The binder covers a mostly helical face of its target, a reverse transcriptase zinc-binding domain-containing protein from Nicotiana. Aromatic and aliphatic side chains fill the middle of this face, and charged residues, many of them arginines, lie around it. The binder is an 80-residue minibinder with four helices.

Target sequence: MLGYLSGYSIFLAAHRRLLTRLRRWGYLEDTTCSLCNTEEETIDHLFFKCSFSTQVWAAVLDWQGINRQVMVWDHELEWAERHCKGRSSKAEIYRMTLADNIYYIWQERNARIFQAKQRNVATITRLLMQEIHYRGKLKQRLKGRLLELNYYPIVRIDM

Starting binder: MTDEEIQVRMVKAMKELFPELDNPDVDKATLAKNLTDPDFQELFRVFMDFLASDGDDMTEEEKQEFVDRANEIIERIQSR

All structures and binding effects here come from computation, not from measurement. Each variant is built on the best design so far, called the parent, and compared with it. Every swap is in the binder.

## Variant 1: Leu35His

The binder with Leu35His is predicted to underperform the parent, which is still the starting design. Leu35, on helix 2, sits against the target's Leu18, Trp106 and Phe114. Histidine keeps the two aromatic neighbors but loses Leu18. A flat, polar ring is probably a poorer match than leucine for this greasy patch, and the swap is dropped.

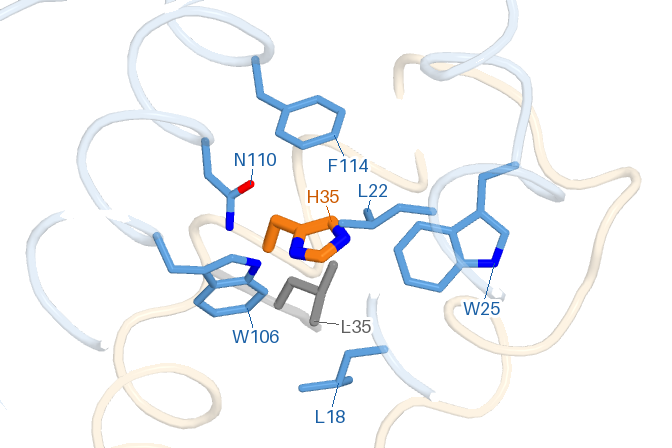
Leu35His among target residues including Leu18, Trp106 and Phe114, with the old side chain in gray, the new one in orange and the target's residues in blue. These views use one predicted model apiece and draw its polar contacts as dashes; the text counts only contacts that most of the models share.

## Variant 2: Gln41Asn

The model suggests that Gln41Asn leaves affinity for the target higher than before. On helix 3, Gln41 hydrogen bonds to the target's Gln107. Asparagine, one carbon shorter, keeps that bond and also rests against Gln107, so a snugger fit may be the benefit.

Elsewhere, the binder's Lys15 is no longer close to the like charge of target Arg17, which could also help. The binder's Phe40 and Leu51 lose touch with target Trp106 and Tyr8, respectively. This variant becomes the parent.

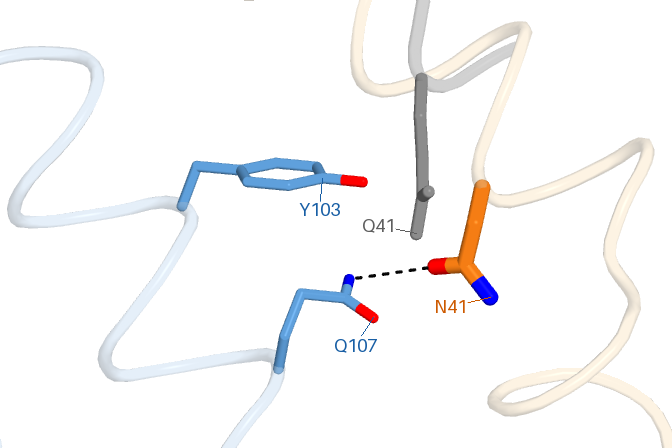
Gln41Asn beside the target's Tyr103 and Gln107.

## Variant 3: Asn41Tyr

Against the target, the Asn41Tyr variant performs better than the parent in the prediction. Tyrosine gives up the hydrogen bond to target Gln107, but lies against both Gln107 and Tyr103 and forms a new hydrogen bond to Asn110. Nearby, the binder's Arg45 picks up a hydrogen bond to target Tyr104, and its Asp49 settles against target Arg135.

Both swaps at position 41 add packing while retaining a polar link, which suggests that the site rewards this pairing. Tyr41 is carried forward.

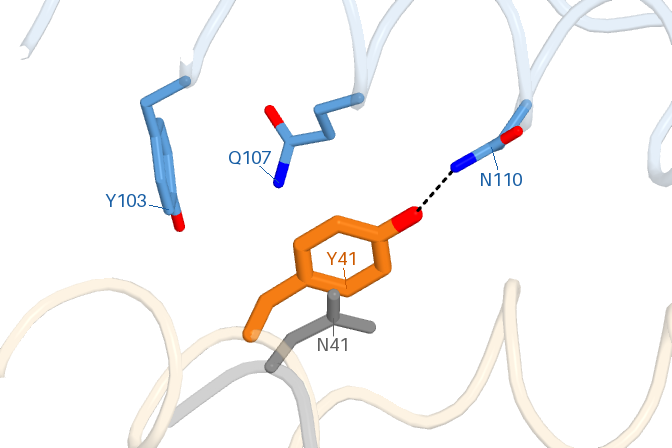
Asn41Tyr with the target's Tyr103, Gln107 and Asn110.

## Variant 4: Met48Ile

Carrying Met48Ile, the binder is probably weaker than the parent. Met48 extends from helix 3 to the target's Leu18, Ala99 and Ile102. Isoleucine keeps Ala99 and touches Tyr103, but reaches neither Leu18 nor Ile102. Other contacts go too, including the hydrogen bond from binder Asp22 to target Trp25.

Both side chains are hydrophobic, so shape is the likely issue: methionine is long and flexible, whereas isoleucine branches close to the backbone. Met48 stays.

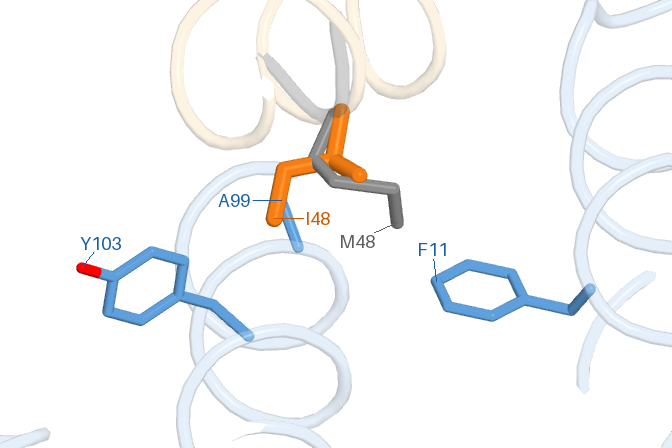
Met48Ile near the target's Phe11, Ala99 and Tyr103, with the old binder laid onto the new pose.

## Variant 5: Arg45Tyr

For Arg45Tyr, the computed effect on binding is strongly unfavorable. In the parent, this helix 3 arginine forms a salt bridge with target Asp100, hydrogen bonds to Tyr104 and lies along Tyr103 and Glu131. The variant cannot be placed on the target with confidence, so there are no new contacts to read.

Arginine's positive charge and reach probably suit this acidic spot, even with the target's own Arg135 close by. Tyrosine cannot replace the salt bridge, and the parent is unchanged.

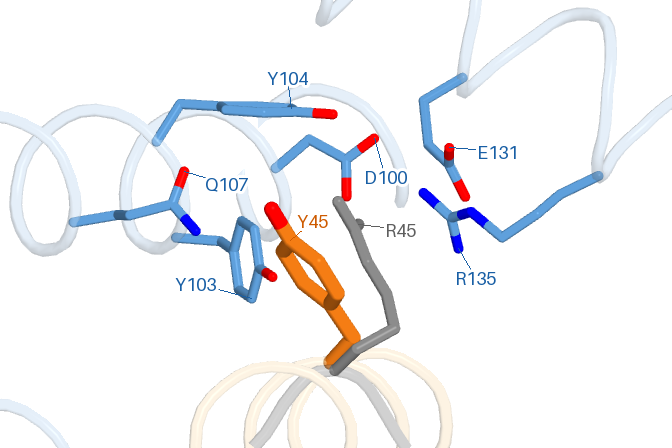
Arg45Tyr near the target's Asp100, Tyr103, Tyr104 and Glu131, with the variant laid onto the earlier design's pose.

## Variant 6: Asp22Gly/Leu35His/Met48Ile

In the model, Asp22Gly/Leu35His/Met48Ile lowers affinity sharply. Asp22, in the loop after helix 1, has a salt bridge to target Arg24 and a hydrogen bond to Trp25, while glycine makes no lasting contact. His35 loses target Trp106 and touches Leu18 and Phe114, with a backbone hydrogen bond to Asn110. Ile48 keeps target Ala99 and Ile102 but again misses Leu18.

The binder shifts, with its Met14 leaving target Trp25 for Ile10 and Phe11. Two of these swaps have already fared worse alone, so the cost of Asp22Gly cannot be separated out. None is kept.

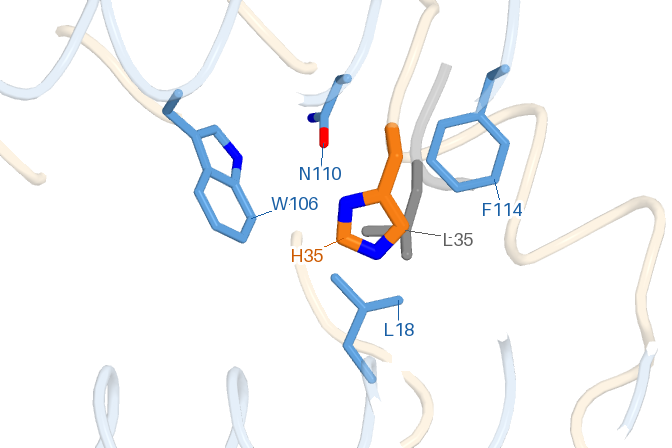
Leu35His near the target's Leu18, Trp106, Asn110 and Phe114, with the old binder laid onto the new pose.

## Variant 7: Leu35His

The binder with Leu35His, now on the Tyr41 parent, is predicted to fall far short of that parent. Here Leu35 touches the target's Trp106, Asn110 and Phe114. Histidine keeps the last two but trades Trp106 for Trp25, and the binder's neighboring Leu31 comes away from target Gly26 and Phe114.

The lost contacts differ from those in variant 1, but the direction is the same. This pocket appears to prefer an aliphatic side chain to a polar ring, and Leu35 stays.

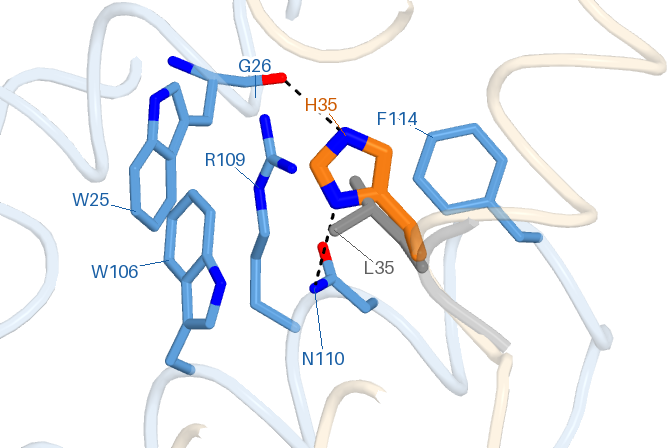
Leu35His among target residues including Trp25, Trp106, Asn110 and Phe114.

## Variant 8: Ala32Ile/Phe44Trp/Met48Asp

The model suggests that Ala32Ile/Phe44Trp/Met48Asp leaves affinity far lower than before. In the parent, Ala32 on helix 2 touches target Phe114, Phe44 on helix 3 meets Tyr103 and Trp106, and Met48 occupies its hydrophobic pocket. No reliable bound arrangement emerges for the variant.

Aspartate would put a charge among nonpolar side chains, and the two bulkier residues might crowd their sites. These are possibilities only, since the swaps arrive together. All are dropped.

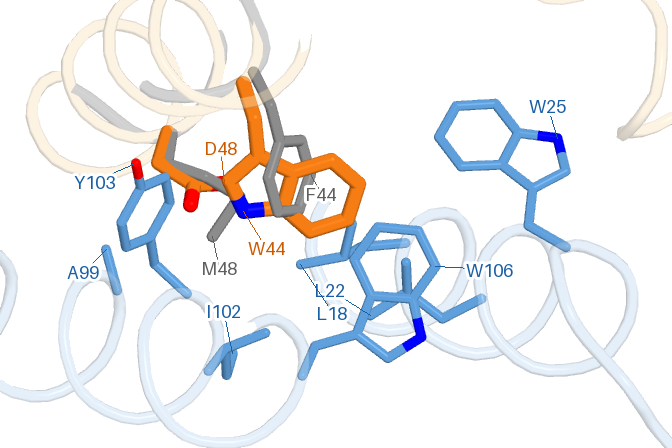
Phe44Trp and Met48Asp near the target's Leu18, Ile102, Tyr103 and Trp106, with the variant laid onto the earlier design's pose.

## Variant 9: Lys28Pro/Phe44Arg/Ala52Val

The Lys28Pro/Phe44Arg/Ala52Val variant performs much worse than the parent in the prediction. Lys28, on helix 2, leans on target Phe114. Ala52, on helix 3, touches target Met96 and hydrogen bonds through its backbone to Arg95. Again the model cannot settle on how the variant sits.

Proline could distort helix 2, arginine brings a charge to the aromatic site of Phe44, and valine may be too bulky at position 52. Any of these could be responsible, and the parent stands.

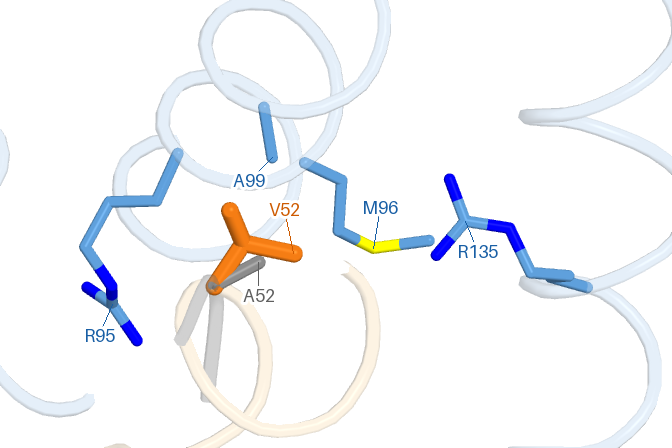
Ala52Val near the target's Arg95, Met96 and Ala99, with the variant laid onto the earlier design's pose.

## Variant 10: Gln7Glu/Leu51Ile/Ala52Gly

Carrying Gln7Glu/Leu51Ile/Ala52Gly, the binder is expected to be stronger than the parent. Gln7, on helix 1, only grazes target Ala14 and Arg17, whereas glutamate forms salt bridges with Arg17 and Arg21. On helix 3, Ile51 touches target His15 where leucine touched Leu18. Gly52 loses target Met96 but keeps the backbone hydrogen bond to Arg95.

The binder's Glu4 also comes against target Arg17, and its Leu21 forms a backbone-to-backbone hydrogen bond with target Gly26, although Asp22 loses its hydrogen bond to target Trp25. Charge pairing is a plausible source of the gain, but no swap is isolated here. All three enter the new parent.

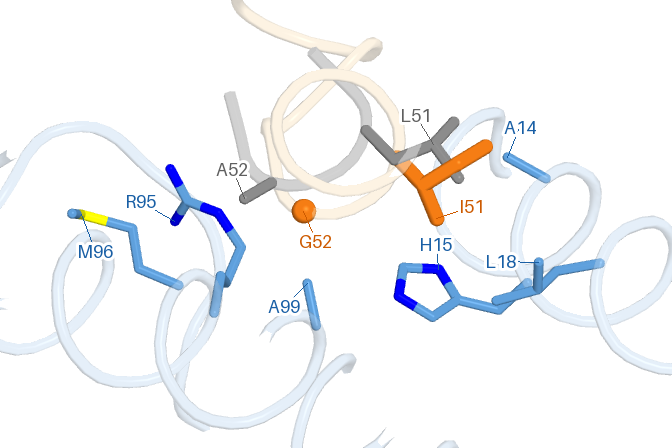
Ala52Gly and Leu51Ile near the target's His15, Leu18, Arg95 and Met96.

## Variant 11: Phe47Val

For Phe47Val, the computed call on binding is strongly unfavorable. Phe47, on helix 3, reaches the target's Leu18, while the smaller valine holds no consistent contact. The binder shifts, and helix 1 loses interactions: Glu4 no longer rests on target Arg17, and both the Glu7 salt bridge and the Val11 contact with target Arg21 disappear.

The phenyl ring may therefore help seat the binder as well as cover Leu18. Phe47 stays.

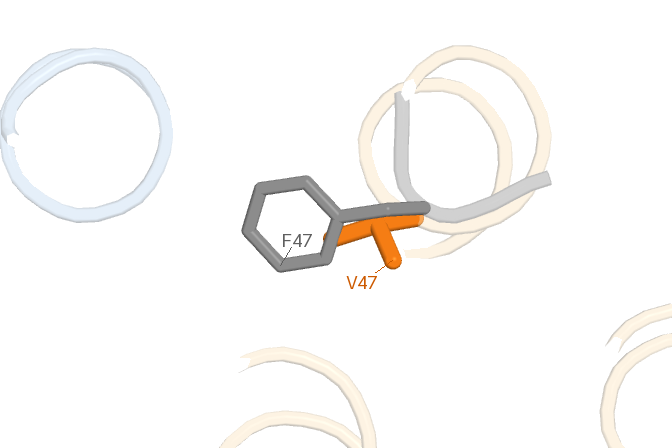
Phe47Val with the old binder laid onto the new pose and no target residue close enough to be drawn.

## Variant 12: Val11Thr/Arg45Ala/Glu62Arg

In the model, Val11Thr/Arg45Ala/Glu62Arg lowers affinity greatly. In the parent, Val11 on helix 1 rests on target Arg21, Arg45 forms salt bridges with target Asp100 and Glu131, and Glu62 on helix 4 pairs with target Arg87 and Arg141. The variant yields no trustworthy complex.

Alanine removes the charge at position 45, and arginine at 62 would face like charges. The result agrees with variant 5 on the value of Arg45, though the blame cannot be divided among these swaps. None is kept.

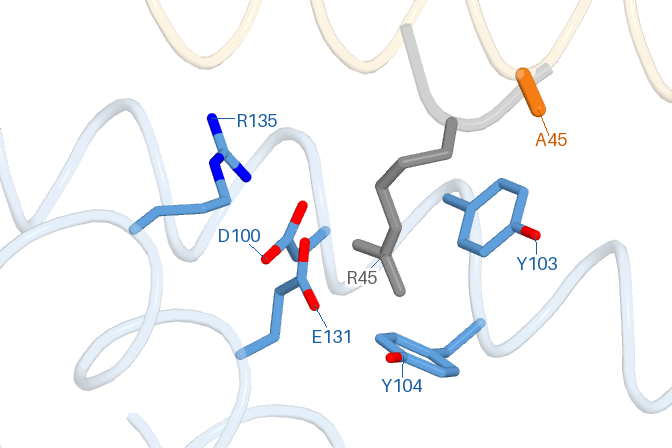
Arg45Ala with the target's Asp100, Tyr103, Tyr104, Glu131 and Arg135.

## Variant 13: Gly55Asn

The binder with Gly55Asn is predicted to underperform the parent by a wide margin. Gly55, in the loop after helix 3, only brushes target Ile10. Asparagine finds no stable partner, and the binder docks differently.

These contacts do not explain so large a loss. The loop may need glycine's small size or backbone freedom to position its neighboring aspartates. Gly55 stays.

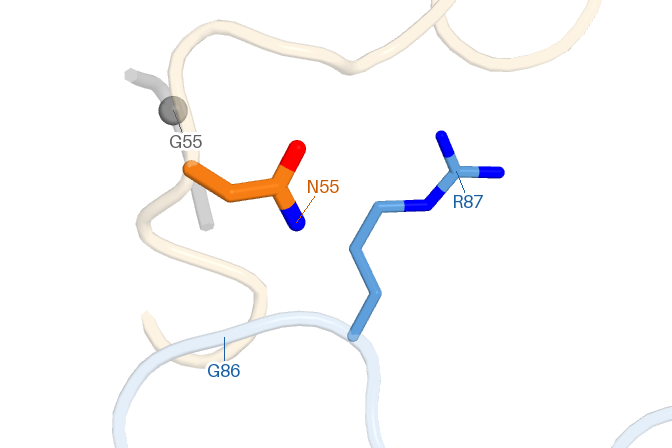
Gly55Asn near the target's Gly86 and Arg87, with the old binder laid onto the new pose.

## Variant 14: Glu4Phe/Asp22Tyr/Leu35Ala

The model suggests that Glu4Phe/Asp22Tyr/Leu35Ala leaves affinity much lower than before. The binder takes a different position on the target. On helix 1, Phe4 lies on target Ile10 in place of glutamate's salt bridge to Arg17. Tyr22 touches target Ala14 and His15, where aspartate paired with Arg24 and rested on Trp25. Ala35 keeps target Phe114 and has a backbone hydrogen bond to Asn110, but loses Trp106.

The new aromatic contacts apparently do not make up for the lost charge pairing and leucine bulk, although each swap's share is unknown. The parent remains.

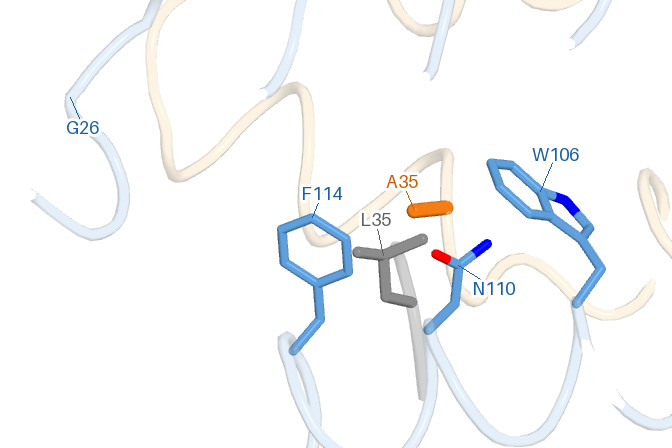
Leu35Ala with the target's Gly26, Trp106, Asn110 and Phe114.

## Variant 15: Asp56Glu

Against the target, the Asp56Glu variant is predicted to perform on par with the parent. Asp56, in the loop after helix 3, forms a salt bridge with target Lys85, touches Ile10 and hydrogen bonds to its backbone, but sits near the like charge of Glu81. Glutamate keeps the salt bridge and the Ile10 contact, loses the hydrogen bond and is clear of Glu81. The binder's Asp54 also lets go of target Lys85.

Less repulsion may offset the lost interactions. With no gain, Asp56 stays.

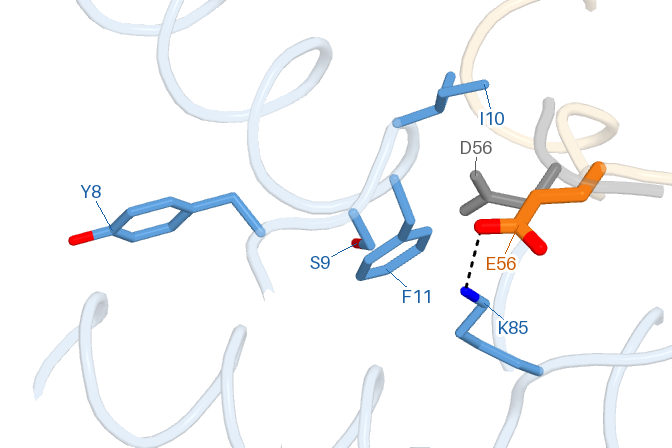
Asp56Glu near the target's Ile10 and Lys85.

## Variant 16: Glu7Lys

Carrying Glu7Lys, the binder is probably far weaker than the parent. Glu7 pairs with the target's Arg17 and Arg21, which would both be expected to repel lysine. The binder adopts another orientation, in which Lys7 touches target Leu2 and hydrogen bonds to its backbone.

This single swap supports a preference for negative charge at position 7, though it does not show how much of variant 10's gain came from there. Glu7 stays.

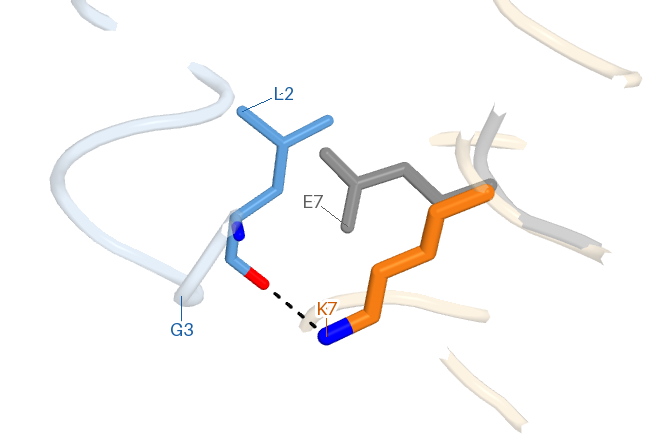
Glu7Lys near the target's Leu2 and Gly3, with the old binder laid onto the new pose.

## The resulting design

The best design is variant 10, which differs from the start by Gln7Glu/Gln41Tyr/Leu51Ile/Ala52Gly. It is predicted to bind far better than the start, and its modelled interface is a confident one.

Final binder: MTDEEIEVRMVKAMKELFPELDNPDVDKATLAKNLTDPDFYELFRVFMDFIGSDGDDMTEEEKQEFVDRANEIIERIQSR

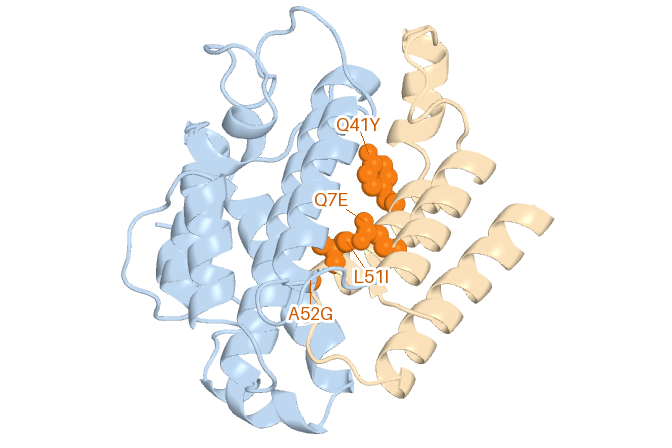
The whole final complex, with the target in pale blue, the binder in pale orange and the side chains that differ from the start as orange spheres.

## What this target wants

The predictions favor a well-fitted hydrophobic center. On the binder, that means leucine at 35 against target Trp106 and Phe114, a large ring at 47 against Leu18, and long, flexible methionine at 48 reaching Leu18, Ala99 and Ile102. Binder Phe44 also lies in this center, though it is changed only alongside other residues. At 41, tyrosine does best of the residues tried, combining packing on target Tyr103 and Gln107 with a hydrogen bond to Asn110.

Around that center, the predictions favor complementary charge. Binder Arg45 meets target Asp100 and Glu131, Glu7 meets Arg17 and Arg21, and either acid at 56 pairs with Lys85. The binder's Glu4, Asp22 and Glu62 also face target arginines, but none is tested alone. Ile51 and Gly52 are likewise supported only as part of a group.

The changes to avoid, on these predictions, are a polar ring at 35, a shorter, branched side chain at 47 or 48, loss of the arginine at 45, a positive charge at 7, and asparagine in place of the loop glycine at 55.